Target, a secreted peptidase from Kutzneria sp.: MTAGRDYDRTWNQGVYEAAFAPAGSPPQYSSVRKDDMINIHTPGYADGVAGGWGYGATTKSSHITLYRDGQLVSERSNLFDCLFSDQPAQEATYEAVVDLQQDDTIMPLSSRTSIAWTFRSPHVDGIHPLPLMIVKINPELDSMDTAKANRPLVLPVRIERNPDSGPSEATRVTLDSSYDDGATWHRMPVLKVGDTWYAVTTNATSDGFASLRATAKDRAGNQVEQTFIHAYRVKA

Starting nanobody, numbered sequentially along its chain: QVQLQESGGGLVQAGGSLRLSCAASGNISNIEVYGWYRQAPGKEREFVAGIIPGIKNYADSVKGRFTISRDNAKNTVYLQMNSLKPEDTAVYYCAAIDTDDNTLYWGQGTQVTVSS

Backbone model:
Amino acid sequence: MTAGRDYDRTWNQGVYEAAFAPAGSPPQYSSVRKDDMINIHTPGYADGVAGGWGYGATTKSSHITLYRDGQLVSERSNLFDCLFSDQPAQEATYEAVVDLQQDDTIMPLSSRTSIAWTFRSPHVDGIHPLPLMIVKINPELDSMDTAKANRPLVLPVRIERNPDSGPSEATRVTLDSSYDDGATWHRMPVLKVGDTWYAVTTNATSDGFASLRATAKDRAGNQVEQTFIHAYRVKA
Amino acid sequence: QVQLQESGGGLVQAGGSLRLSCAASGNISNIEVYGWYRQAPGKEREFVAGIIPGIKNYADSVKGRFTISRDNAKNTVYLQMNSLKPEDTAVYYCAAIDTDDNTLYWGQGTQVTVSS
């Protein structure tokens, strides 16, 4: 009997994470190019339960912005998907930015998040998933999503790709921490071990929150930047 | 400050073995992540093997032939390389993250040459 190891099963509560819709989802619930239209679907969070999105009773606002070659195309608020019609057929560099605000009286962690994707997109015939990535960060936290103050923390990082968007491999990952709600950022050292990147930080000396900012770039030059305000708690 | 020093490289015939060592010295309070990487001429540095508490990981090209281990008392990580092939020829680098100062350290590298 191997008693005494049961507490290990609850320590991995993780940072709230965005997630792509499952493969085969309808285009309006997926981030795709369809002919000359681009749909950006607000990614949900993934806690290992259902395909729940950052949608419903906990979401106070969402904002989706699209830029093409550095110029604002359009923006929408309080929608979970946004179709940008009539995009030029000529290949361009797009940036799609999703900002989410959760009701922090219900979800006190990761209550303000953002994700910015950079990708190239031309006309296609039919429906083609956009080459987007989500950075998954899974630090070892206690059952209250808390890490010990003034102690090192190892943060495993993995990359999820938009389903069916092609095989391009992530080649660069960065992670920054903030202990002042994003006013200042500290770059973590990151080392790739297999298909997982390991970042390391030493948490702040006083009680509070840690915020995270992550980037990833793949071999094709597609890029993501994600910010999680109040990603986890820090307590002495 | 941490310094990493690799040793154990050299010339070996195909099918042979080498054991690389990476000794960490200096202010060593807590190293959580070690990795071995290699760079052949004209190529980018690539992952070979890594060790985190409770986890060992290997590149597909070396699985079953290479074994990573660590000796915490000596602050040393090892790479046992068996059944060596000419394609294993490269400079092998050790890397480590010291959690005390949140710094990534690299060794200077050790040459491994595998002749046919």

All structures and outcomes here are computed predictions, untested by experiment.

## Variant 1

Problem: With V33L and I97L, is predicted binding tightened or loosened relative to the parent (the best design so far, here the starting nanobody)?

Solution: Greatly loosened. In the parent, V33 in CDR1 only grazes the target, while I97 in CDR3 rests against target P189, V190, L191 and V200. The variant cannot be placed reliably, so contacts do not explain why these conservative changes cost so much. The parent stays.

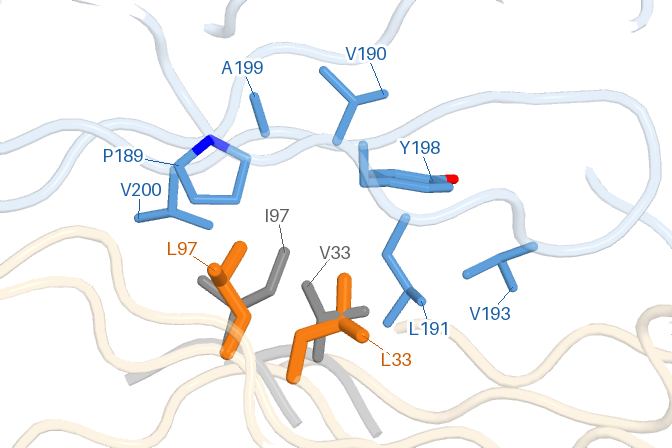
I97L and V33L near target P189, L191, Y198 and V200, with old side chains gray, new ones orange and target residues blue. In every panel, a dashed line is a polar contact in that particular model; the text follows the consensus of the predictions, so the two can differ.

## Variant 2

Problem: Would I97L alone help or hurt the modelled interaction?

Solution: Help. Leucine keeps target P189, L191 and V200 and trades V190 for Y198, which binder V33 now also presses against. Branching farther from the backbone may suit this hydrophobic patch better. The result implicates V33L in the previous loss, at least in that setting. I97L is carried forward.

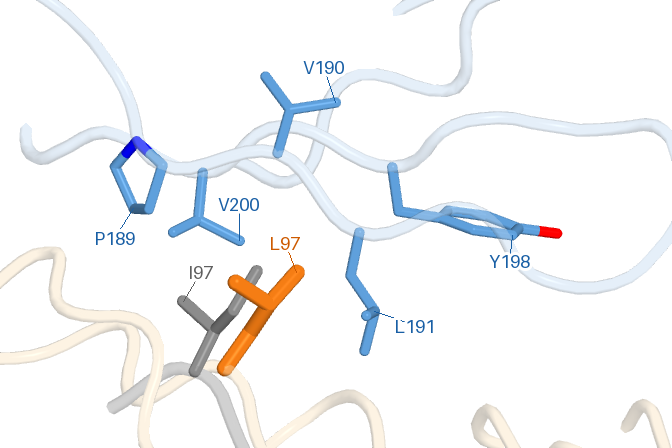
I97L beside target P189, V190, L191, Y198 and V200.

## Variant 3

Problem: How is T99R predicted to fare compared with the parent?

Solution: It fares far worse. The parent's T99, in CDR3, touches target P152 and V200, and its backbone hydrogen-bonds to target T202. With arginine, no dependable complex emerges, perhaps because a long, charged side chain suits those nonpolar neighbours poorly. Threonine stays.

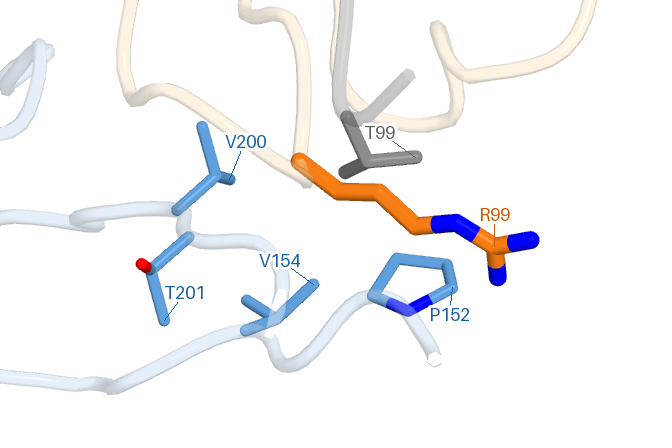
T99R laid onto the parent's pose, near target P152, V154, V200 and T201.

## Variant 4

Problem: With I52V and P53Y in CDR2, is predicted binding tightened or loosened?

Solution: Tightened, by the look of it. V52 keeps target Y198 and adds V193, while Y53 reaches target V154, where proline had no lasting contact. Binder E32 leaves V154, and binder N102 exchanges contact with target P189 for a hydrogen bond to T202. Wider hydrophobic coverage may explain the gain, though neither change is tested alone. Both are kept.

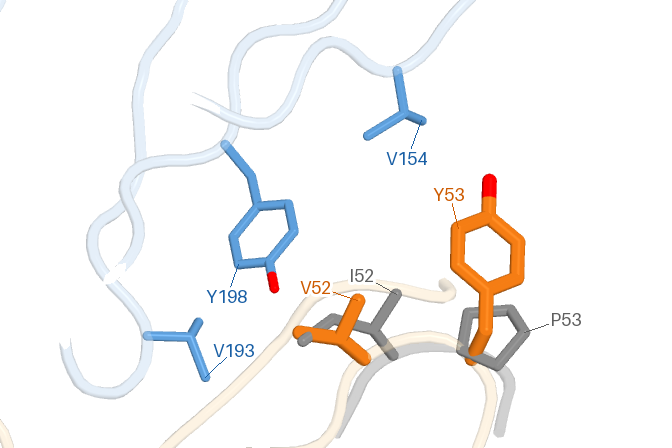
I52V and P53Y beside target V154, V193 and Y198.

## Variant 5

Problem: Would G50P with L97T help or hurt the predicted interaction?

Solution: Hurt, severely. The parent's G50, in CDR2, brushes target V193, and its L97 lies against target P189, L191, Y198 and V200. The variant finds no convincing placement. Proline could distort the backbone, and the smaller, polar threonine could sacrifice hydrophobic contact. Both are discarded.

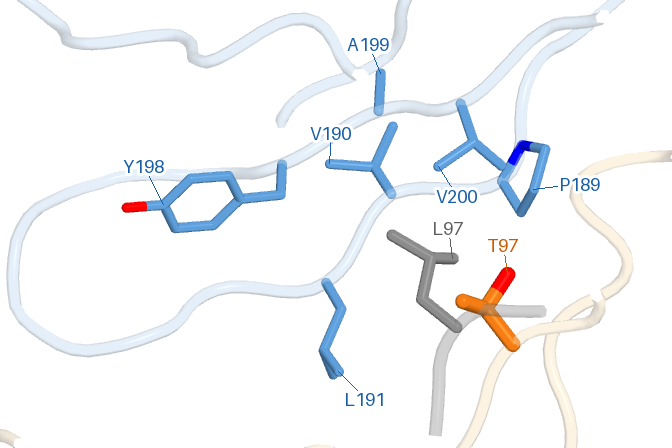
L97T laid onto the parent's pose, near target P189, L191, Y198 and V200.

## Variant 6

Problem: How does the variant with L97K and T99L fare in the prediction?

Solution: It fares much worse. Binder L97 and T99 both meet target V200 in the parent, but the variant has no trustworthy bound arrangement. Lysine's charge in a hydrophobic patch is a plausible cause, although the two changes are not separated here. The parent stands.

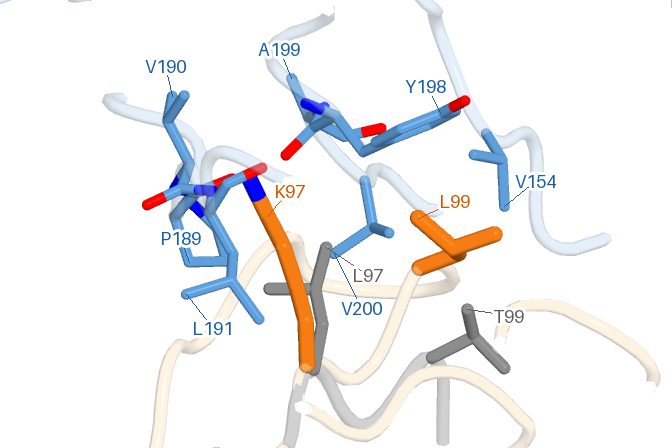
L97K and T99L laid onto the parent's pose, near target V154, L191, Y198 and V200.

## Variant 7

Problem: With G50A and N57D, is modelled binding tightened or loosened?

Solution: Sharply loosened. Both CDR2 positions face target V193 in the parent, N57 closely and G50 faintly, and the variant's contacts cannot be assigned with confidence. The added methyl group may crowd the site, or aspartate may be costly to strip of water beside valine. Neither is kept.

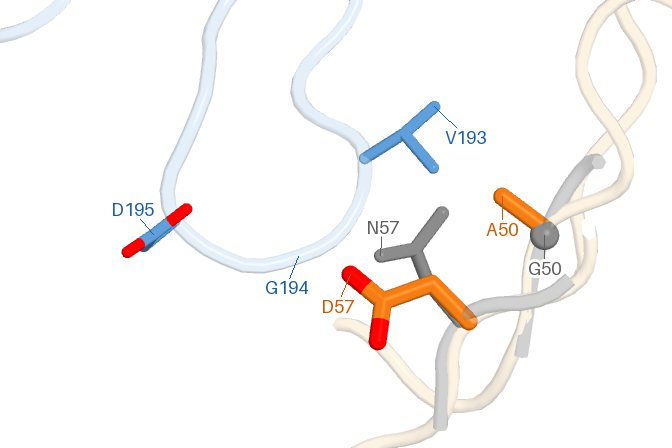
N57D and G50A laid onto the parent's pose, near target V193, G194 and D195.

## Variant 8

Problem: Would G50Y be expected to help or hurt the interaction?

Solution: Hurt, by a wide margin. Glycine's light touch on target V193 gives way to an uncertain complex. Every variant replacing G50 has lost heavily, suggesting little room there or a backbone that needs glycine, though only tyrosine is tested alone. G50 stays.

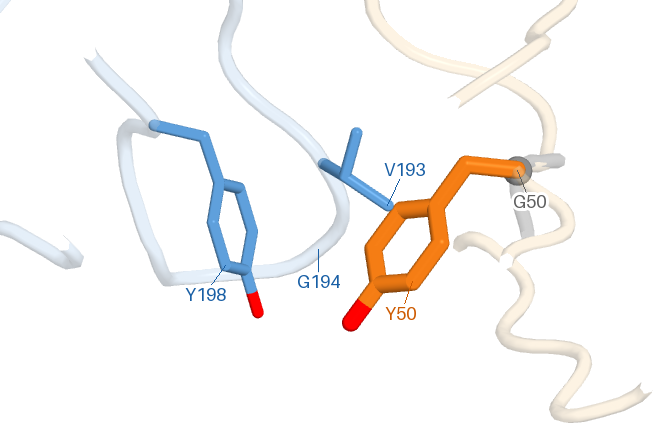
G50Y laid onto the parent's pose, near target V193, G194 and Y198.

## Variant 9

Problem: How is the variant with V33I and N102P predicted to fare?

Solution: It fares better. I33 keeps contact with target Y198. In CDR3, P102 gives up asparagine's hydrogen bond to target T202, retains V200 and T201, and adds P189. Binder T99 also gains target V154. Extra nonpolar contact, and possibly a stiffer loop, may outweigh the lost bond, but the credit cannot be divided. Both changes join the parent.

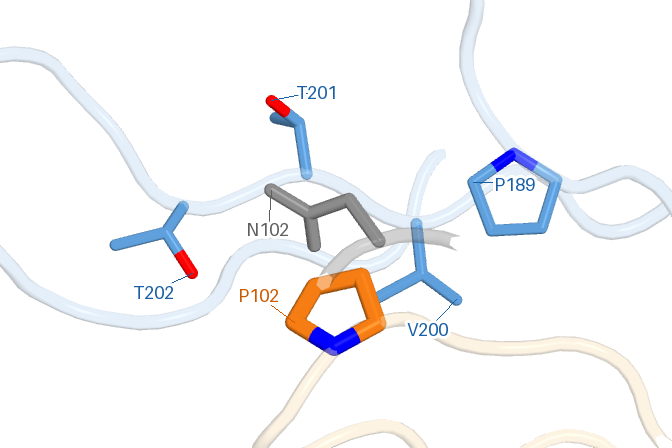
N102P beside target P189, V200, T201 and T202.

## Variant 10

Problem: With I33G and T103I, is predicted binding tightened or loosened?

Solution: Loosened a great deal. The parent's I33 leans on target Y198, while its T103, in CDR3, only skims target P189. No reliable complex is found for the variant. Removing the side chain at 33 seems the likelier cause, but T103I may contribute. Both are dropped.

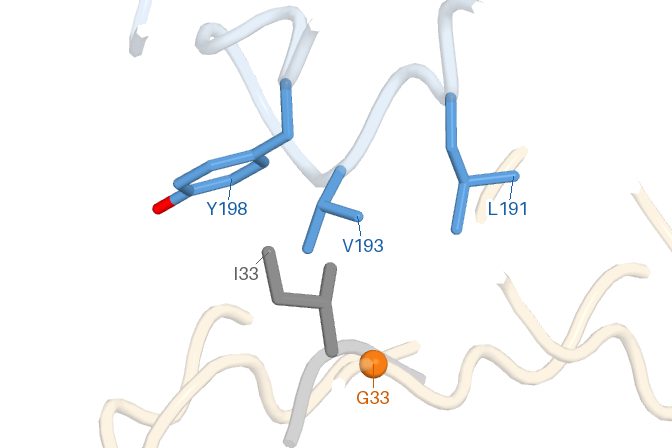
I33G near target L191, V193 and Y198.

## Variant 11

Problem: Would I55Y with T99L help or hurt the modelled interaction?

Solution: Neither, really. In CDR2, Y55 reaches target D6 and Y7, where isoleucine had no consistent partner, but binder N57 loses target V193. L99 meets target V154 and V200 just as threonine does, which casts more suspicion on L97K in variant 6. The parent is retained.

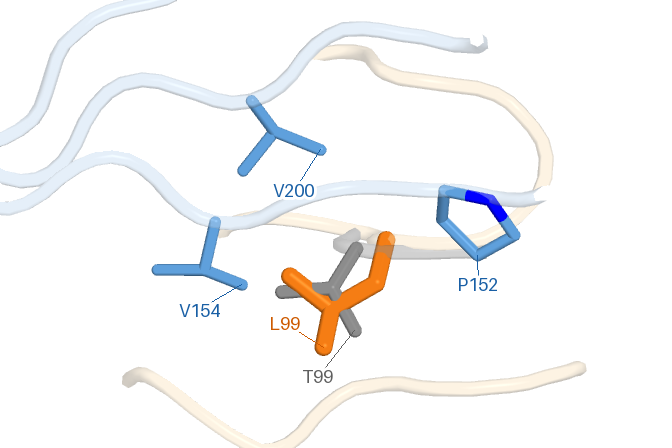
T99L beside target P152, V154 and V200.

## Variant 12

Problem: How is the variant with I33L and D100V expected to fare against the target?

Solution: It fares about as well as the parent. L33 keeps target Y198, and V100 in CDR3, like aspartate, hardly reaches target P152 and T202. Leucine at 33 is tolerated here, unlike in variant 1, so its effect apparently depends on the surrounding binder residues. The parent stays.

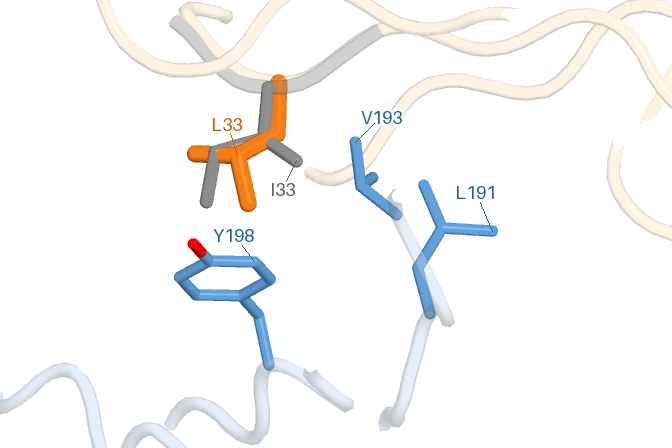
I33L near target L191, V193 and Y198.

## Variant 13

Problem: With I33V and V52S, is computed binding tightened or loosened?

Solution: Seemingly neither. V33 still meets target Y198, and S52 keeps target V193 and Y198 while hydrogen-bonding to the latter. Binder F47, Y53 and N57 gain target K192, Y198 and G194, respectively, but binder P102 loses target P189. The gains may merely offset that loss and the smaller side chains. Neither change is adopted.

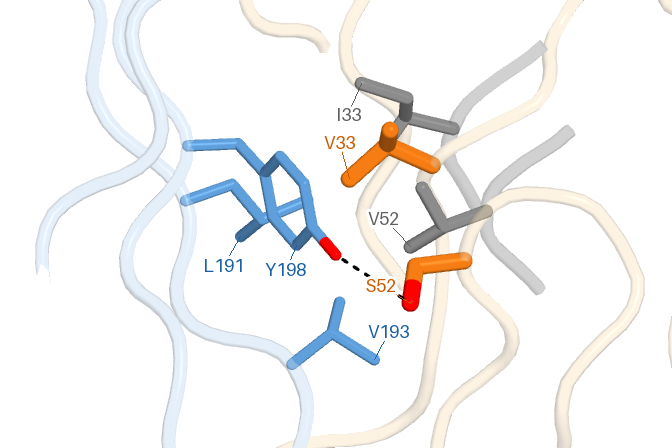
V52S and I33V beside target L191, V193 and Y198.

## Variant 14

Problem: Would L97M with D100E help or hurt the predicted interaction?

Solution: Neither, really. M97 holds target P189 and V200 and picks up V190, but loses L191 and Y198. Its flexible, nonpolar chain seems an adequate substitute. E100 remains peripheral, grazing target R151 as well as P152 and T202. The parent is unchanged.

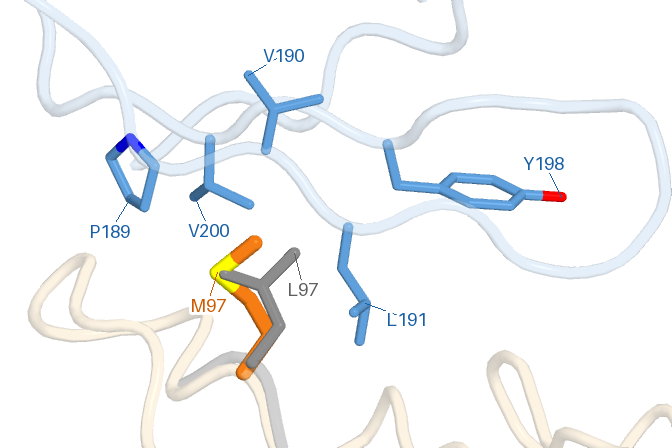
L97M beside target P189, V190, L191, Y198 and V200.

## Variant 15

Problem: How is L97E predicted to fare compared with the parent?

Solution: It fares far worse. Leucine nestles among target P189, L191, Y198 and V200, whereas glutamate yields no credible bound structure. Burying a charge there is probably costly, consistent with the losses for variants carrying lysine or polar threonine. L97 stays.

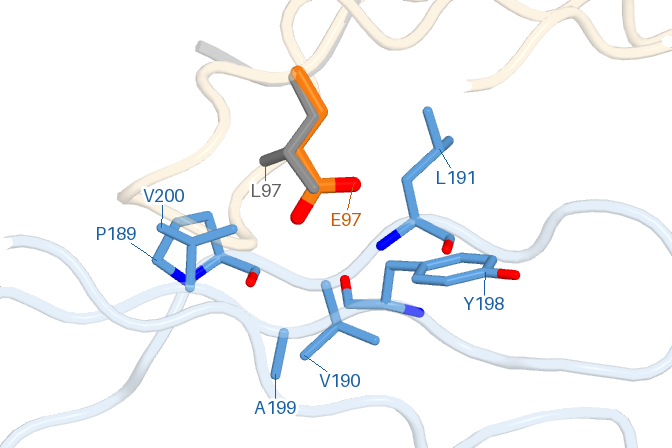
L97E laid onto the parent's pose, near target P189, L191, Y198 and V200.

## What the target wants

The best design carries V33I, I52V, P53Y, I97L and N102P, and is predicted to be far better than the start: QVQLQESGGGLVQAGGSLRLSCAASGNISNIEIYGWYRQAPGKEREFVAGIVYGIKNYADSVKGRFTISRDNAKNTVYLQMNSLKPEDTAVYYCAALDTDDPTLYWGQGTQVTVSS

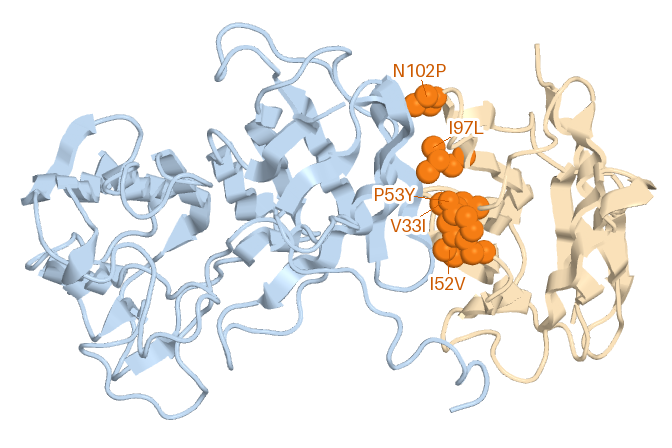
The final complex, with the target pale blue, the binder pale orange and side chains that differ from the start as orange spheres.

The predictions favor hydrophobic coverage of the target's strands. Binder L97 is central, meeting target P189, L191, Y198 and V200. Leucine does better there than isoleucine, and methionine appears tolerated. Binder Y37, A95, L104 and W106 also surround target L191, Y37 hydrogen-bonds to the backbone of target K192, and binder F47 covers target V193 and G194. These supporting positions are never varied.

Around that core, the favored binder has an aliphatic residue at 33 against target Y198, a compact one at 52 alongside N57 over target V193, and threonine or leucine at 99 against target V154 and V200. Binder P102 adds contact with target P189. Both it and Y53 arrive in successful pairs, although Y53 has no steady target contact in the final complex.

The predictions disfavor charge at binder position 97, arginine at 99 and bulk at 50. Less certainly, because they occur only in pairs, they also argue against smaller replacements for G50, threonine at 97, aspartate at 57 and glycine at 33. New contacts or hydrogen bonds alone do not ensure better predicted binding.